A phenylalanine set in a strand, with a second just beside it, marks the binding site on this target, a DUF2141 domain-containing protein from unclassified Bacteroides. Loops bearing prolines and a mix of nonpolar and charged side chains complete the site. The binder is an 84-residue minibinder that meets it with two helices.

Target sequence: MSGQSATLTIEITKIRFEKGWIRLGLYNHPDQFPVNPSRTYDFRKTSLKDGMMEIILDDILPGTYAISLLDDVNGNDQMDYKLVKIPGEGFGFSNNIKPGLKHPPYDQCSFLIPEGQYRIRIEMQYFGKKT

Starting binder sequence: SEEEELEEEIEALAKRLDEAERALESAAESAGSGGGDDDEELAIIIYLAWAAIMKLIFDLPRLRRRLRNRRRERERERERERER

All structures and binding changes here come from computational modelling of the interface, and none is measured. Substitutions are always in the binder, and each mutant is made from, and compared with, the best design so far.

The first mutant is L24->I + A27->M + Y47->R + M54->I. On helix 1, L24 rests on target L101 and A27 grazes it. On helix 2, M54 meets target F91 and F93, while Y47 lies among target I86, P87, F91, Y126 and F127 and hydrogen-bonds to the backbone of P87 and E89. This variant gives a large loss in predicted affinity. No reliable bound arrangement emerges. Putting a flexible, charged chain in place of the well-surrounded ring at 47 is a plausible cause, though it is not isolated.

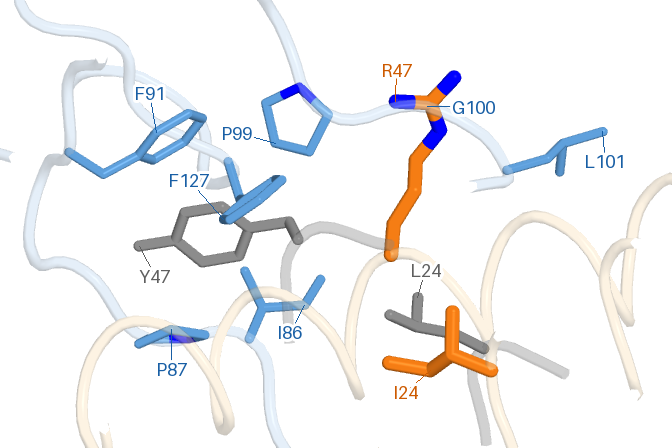
Y47->R and L24->I, with old side chains in gray, new ones in orange and target residues, including P87, F91, L101 and F127, in blue. In every panel, a dashed line is a polar contact in that particular model; the discussion ignores those that don't recur across predictions.

In D59->N + R62->A, D59 has no stable target partner, and R62 sits near the like charge of target R23. The pair greatly reduces predicted affinity. N59 brushes target N76 and A62 makes no lasting contact. Binder K55 gains a salt bridge to target E89, while binder E21 loses its hydrogen bond to target H103. These shifts do not readily explain so large a drop.

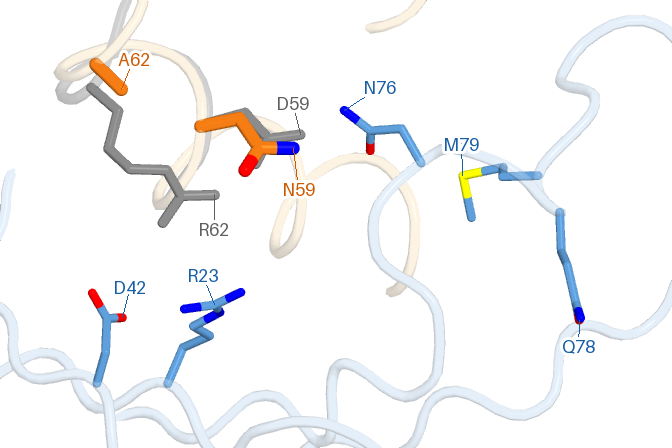
D59->N and R62->A near target R23, D42, N76 and M79.

R16->F + Y47->V changes a helix 1 arginine lying against target Y81, along with the tyrosine beside target F91 and F127. With these substitutions, modelled binding suffers badly. The binder cannot be placed with confidence. Valine lacks both the reach and the hydrogen-bonding group of tyrosine, which may be responsible, although F16 could contribute.

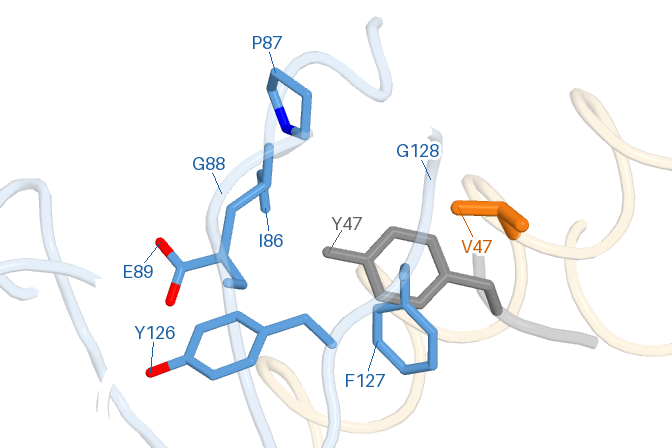
Y47->V among target I86, P87, E89, Y126 and F127.

K55->G removes a helix 2 side chain that forms a salt bridge with target D72 and leans on target M79. The takeaway is that predicted binding deteriorates. G55 only skims target L70, and binder E21 and Y47 lose touch with target H103 and Y126, respectively. The missing charge pair probably matters, and glycine may also loosen the helix.

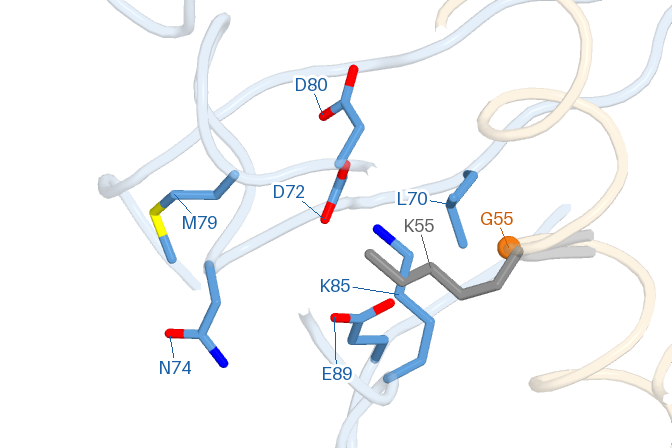
K55->G with target L70, D72, M79 and E89.

A43->G trims a helix 2 alanine at the fringe of target F127. The result is near parity in predicted affinity. Glycine keeps the same faint contact, suggesting that the methyl group adds little, and the substitution is not kept.

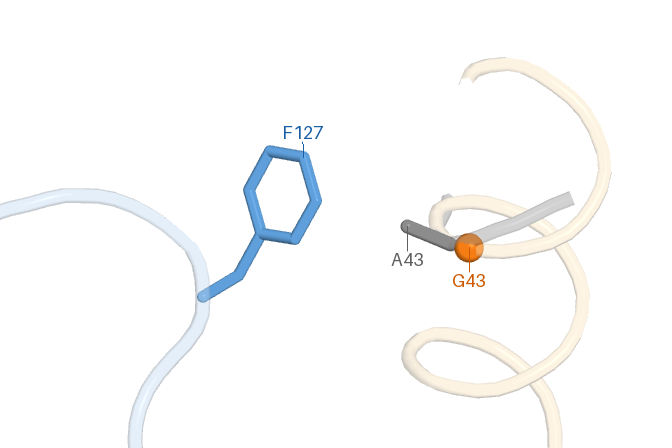
A43->G beside target F127.

L24->N + A28->W replaces helix 1 residues that both sit against target L101. The substitutions sharply reduce computed affinity, and no dependable complex is predicted. A polar amide is a poor partner for leucine, and tryptophan may not fit where alanine does, so either could be at fault.

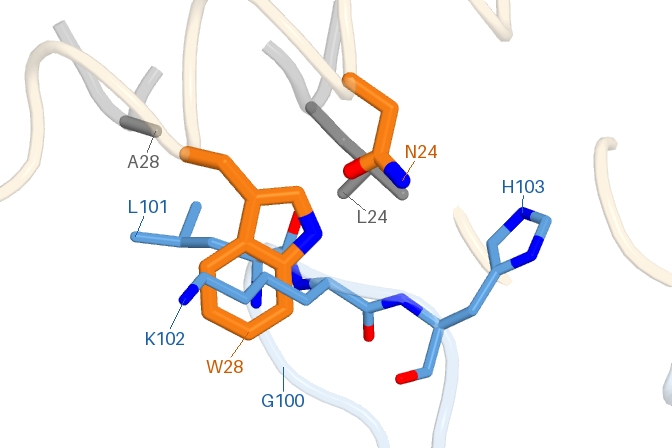
A28->W and L24->N, laid onto the earlier design's pose, with target G100, L101, K102 and H103.

I46->R + P61->Q alters helix 2, where I46 covers target G100 and L101 and P61 has no regular contact. Here predicted binding improves, and this mutant replaces the start as the best design so far. R46 keeps the same partners, presumably through the hydrocarbon part of its side chain, and Q61 reaches target P37 and T40. Binder R65 gains a hydrogen bond to target T40 and a salt bridge to D42, and binder M54 meets target S68. Removing proline may let this stretch of helix settle onto the target, but neither substitution is tested alone.

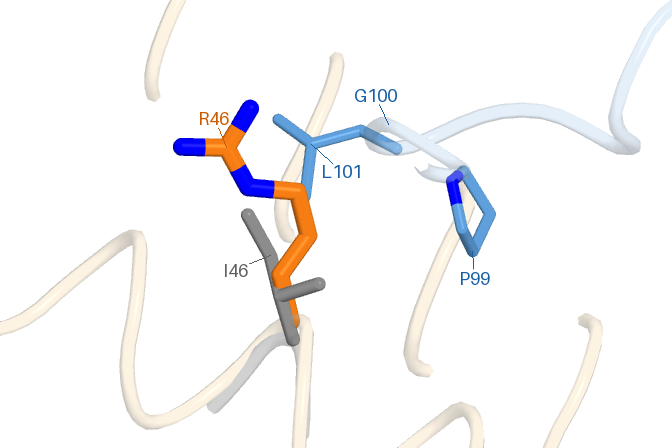
I46->R next to target P99, G100 and L101.

Y47->H exchanges the ring that now touches target F91, Y126 and F127 and hydrogen-bonds to the E89 backbone. The upshot is better predicted binding, and H47 is carried forward. Histidine preserves those interactions, as a smaller polar aromatic ring can. Elsewhere, binder L63 picks up target M79 and binder M54 leaves target F91. The contacts suggest why histidine is tolerated, but not why it does better.

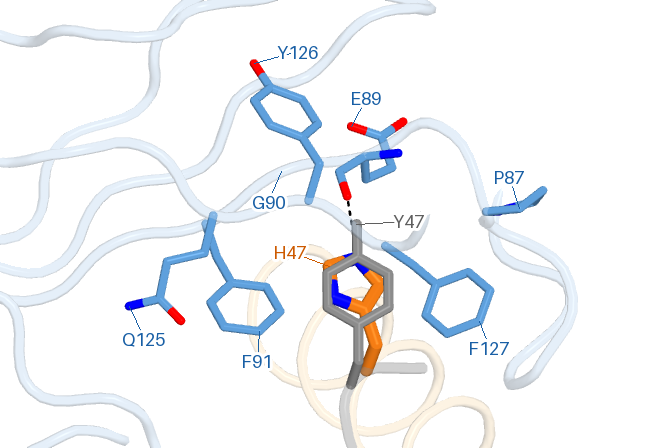
Y47->H with target E89, F91, Y126 and F127.

R82->D reverses a charge at the far end of helix 2, away from the interface. This variant leaves predicted affinity about level and is not retained. D82 also finds no target partner, which likely accounts for the indifference.

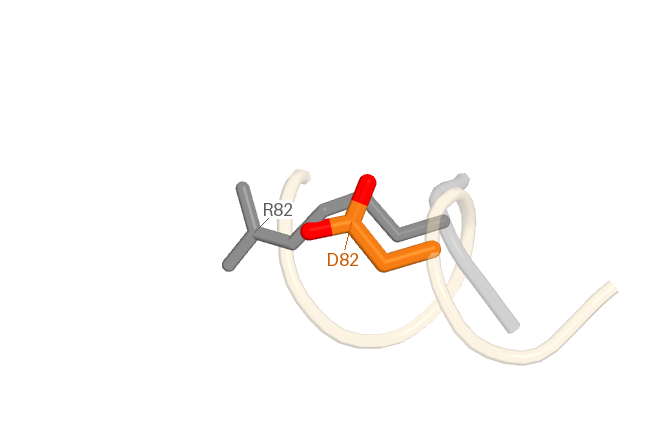
R82->D, with no target residue near enough to draw.

I44->L + L56->V + I57->V + R62->A changes helix 2 residues that touch target F127 (I44), Y81 (L56), and V35 and P37 (I57), plus the arginine near target R23. The set is roughly neutral for predicted affinity and is not adopted. L44, V56 and V57 keep the same partners, and A62 just reaches R23. Binder D59 now forms a salt bridge with R23, while binder M54 trades target S68 for P34. Similar aliphatic side chains seem to serve equally here, although opposing effects could cancel.

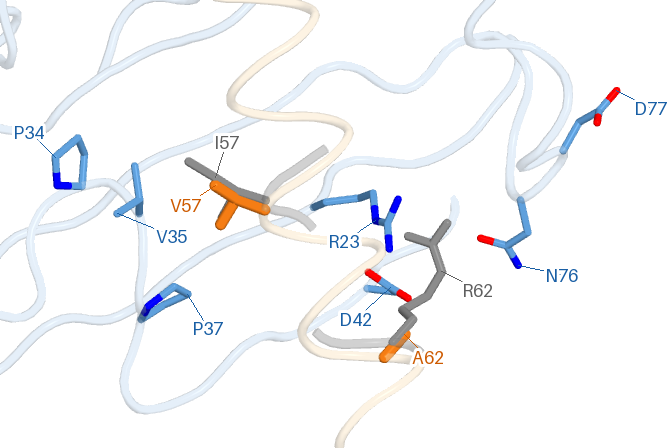
I57->V and R62->A near target R23, P34, V35 and P37.

In E9->M + R84->Q, E9 on helix 1 grazes target M79, and the terminal R84 is clear of the target. As for modelled binding, it is essentially unaffected, and neither substitution is kept. M9 sits more closely against M79, but this peripheral contact appears to be worth little.

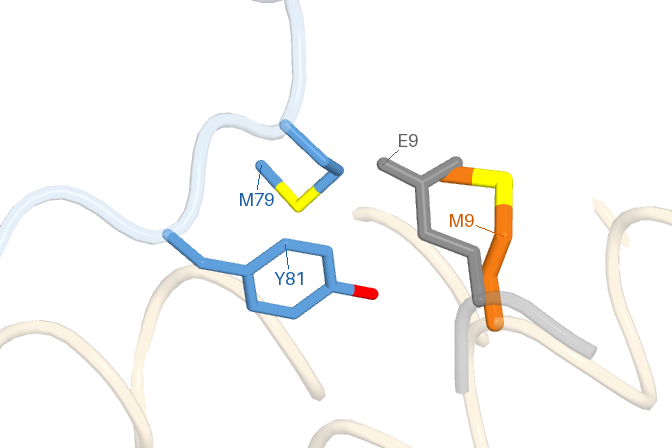
E9->M beside target M79 and Y81.

A43->G comes up again, now in the design carrying R46, H47 and Q61, where the alanine still only skims target F127. In short, predicted binding holds steady. Glycine's contact is equally marginal, again implying a minor role for the position, and alanine stays.

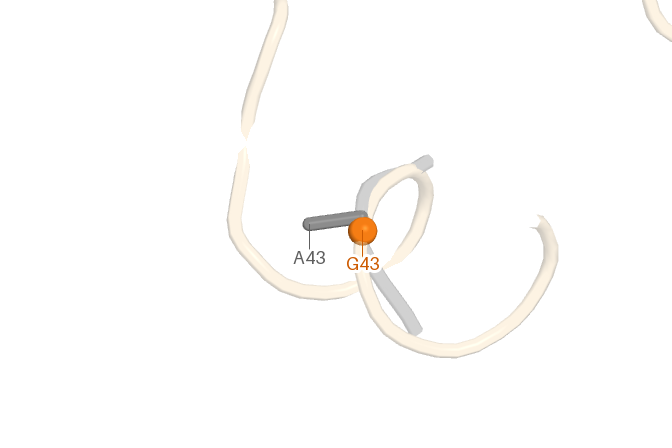
A43->G, with no target residue within drawing range.

R46->Y + L48->A + A51->E + K55->S runs along helix 2. R46 lies on target G100 and L101, L48 meets target P87, and A51 lightly touches target L70, E89 and F91. K55 pairs with target D72 and rests on L70 and Y81. The variant brings a large loss in predicted affinity. The binder shifts: Y46 moves to target K102, A48 loses contact, S55 makes no salt bridge, and E51 presses against target L70 and the like-charged E89. Binder E21 lets go of target H103, as do binder L24 and L42 of target L101. Adding an acid and removing a base beside acidic target residues is a likely cause, despite a new hydrogen bond from E51 to the E89 backbone and a salt bridge from binder D59 to target R23.

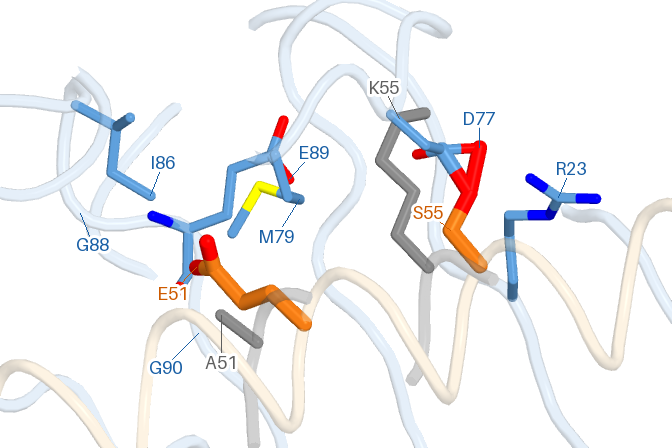
K55->S and A51->E with target M79, I86, G88, E89 and G90.

R16->E + M54->L + I57->V + D59->N spans both helices. R16 brushes target Y81 and L83, M54 contacts target S68, L70 and F93, and I57 covers target V35 and P37. D59 lies on target M79 and Y81, near the like charge of D72. These substitutions enhance predicted affinity, and all enter the best design so far. E16 forms a salt bridge with target K82, L54 fits against target L70 and F91, V57 keeps its partners, and N59 touches M79 and Y81 only faintly. Binder K55 adds a salt bridge to target E89. Better charge matching may explain the gain, though no single substitution can be credited.

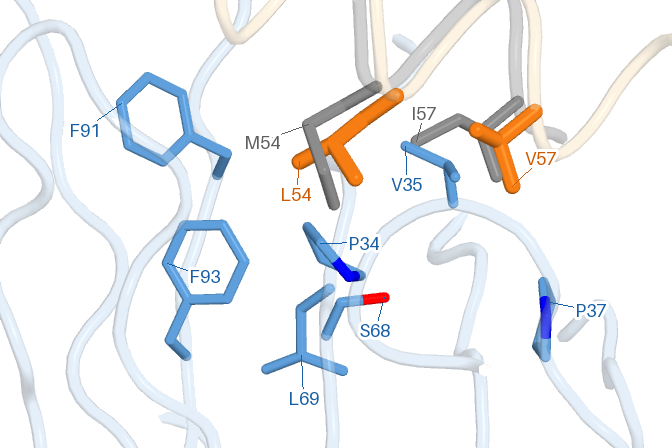
M54->L and I57->V with target V35, P37, S68, F91 and F93.

In H47->K + L54->F + R64->K + R66->Q, H47 sits among target P87, F91, Y126 and F127 and bonds to the E89 backbone, and L54 meets target L70 and F91. R64 grazes target N36, and R66 has no partner. For this combination, computed binding suffers heavily. K47 retains only F91 and F127, F54 spreads onto target P34, S68 and F93 as well, and K64 and Q66 make no stable contact. Binder W50 loses target F91 and F93, and binder E21 loses target H103, although helix 1 newly touches target V35 and K102. Both the missing ring at 47 and crowding of W50 by F54 may contribute.

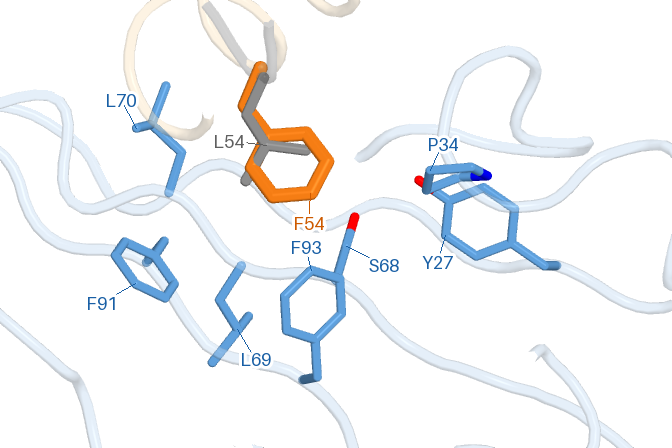
L54->F among target P34, S68, L70, F91 and F93.

L13->M + I44->F + L54->F + R62->W starts from L13 clear of the target, I44 on target F127, L54 on target L70 and F91, and R62 paired with target D42 near R23. The takeaway is weaker predicted binding. M13 reaches target Y81, F44 adds target P87, F54 meets target P34, S68, L70 and F93, and W62 gives up the salt bridge. Binder F58 and N59 gain hydrogen bonds to target R23, but W50 again loses F93, and E21 again loses H103. This supports, without proving, the idea that F54 competes with W50 for space.

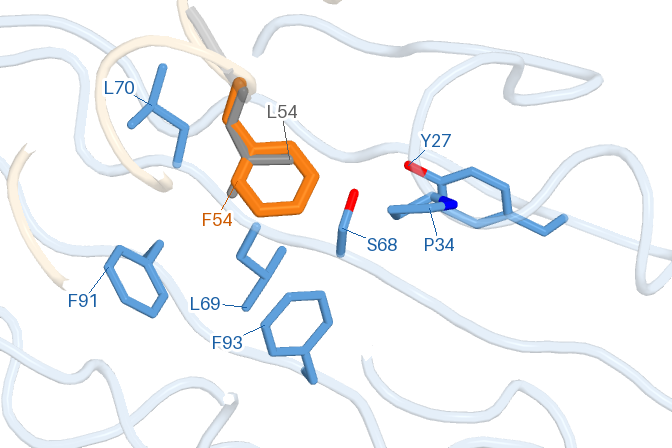
L54->F with target Y27, P34, S68, L70, F91 and F93.

In A27->L + A43->G + I44->L + Q61->H, the alanines lightly touch target L101 and F127, respectively, I44 rests on F127, and Q61 lies on target P37 and T40. This variant comes out near parity in predicted affinity and is not kept. L27 closes onto L101, G43 and L44 behave as their predecessors do, and H61 keeps only T40. Binder L42 leaves L101, and binder W50 trades target F93 for K102. Small gains and losses plausibly balance.

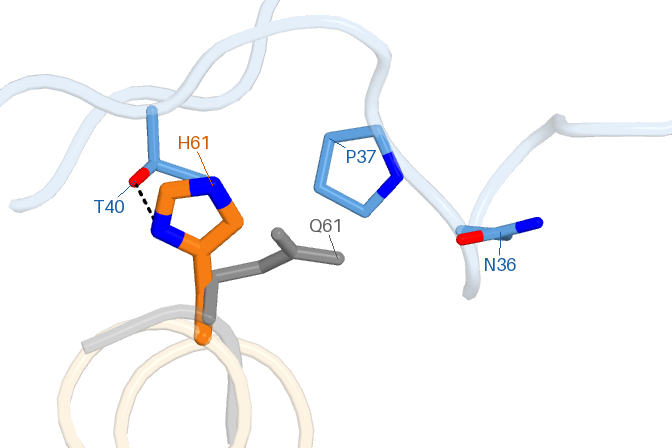
Q61->H near target N36, P37 and T40.

The best design overall carries R16->E + I46->R + Y47->H + M54->L + I57->V + D59->N + P61->Q. Its interface is modelled with confidence, and it is predicted to bind far better than the start.

Final binder sequence: SEEEELEEEIEALAKELDEAERALESAAESAGSGGGDDDEELAIIRHLAWAAILKLVFNLQRLRRRLRNRRRERERERERERER

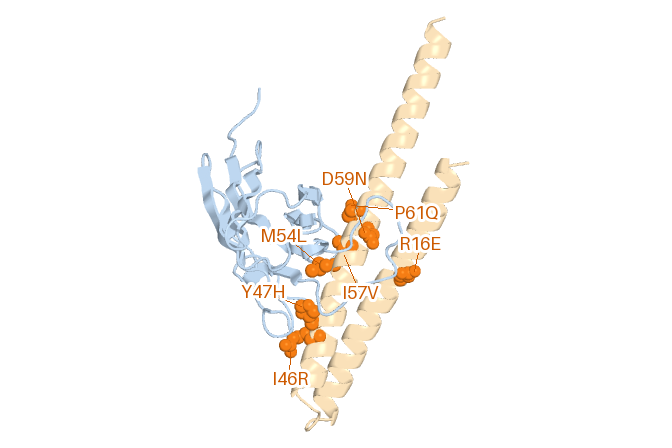
The whole final complex, with the target in pale blue, the binder in pale orange and side chains that differ from the start as orange spheres.

The predictions favor a binder that lays a row of rings along helix 2. Position 47 does best with a ring that can hydrogen-bond to the target E89 backbone, histidine ahead of tyrosine. W50 sits between target F91, F93 and the P99 to P104 loop, and F58 covers target R23 to G25, T40 and L70. Neither is ever substituted, so their importance is inferred from contacts. Around them, the favored side chains are aliphatic and moderate in size at 44, 54 and 57, with leucine at 24 and alanine at 28 against target L101.

At the edges, the predictions favor complementary charge: binder K55 with target D72 and E89, E16 with target K82, and R65 with target D42, along with glutamine in place of proline at 61. The hydrogen bond from binder E21 to target H103 also looks worth preserving, since it disappears in every mutant with weaker predicted binding that can still be placed. The substitutions to avoid, mostly judged from combinations, are arginine, lysine or valine at 47, phenylalanine at 54, an acid at 51, loss of the lysine at 55, and a polar residue at 24 together with a bulky one at 28.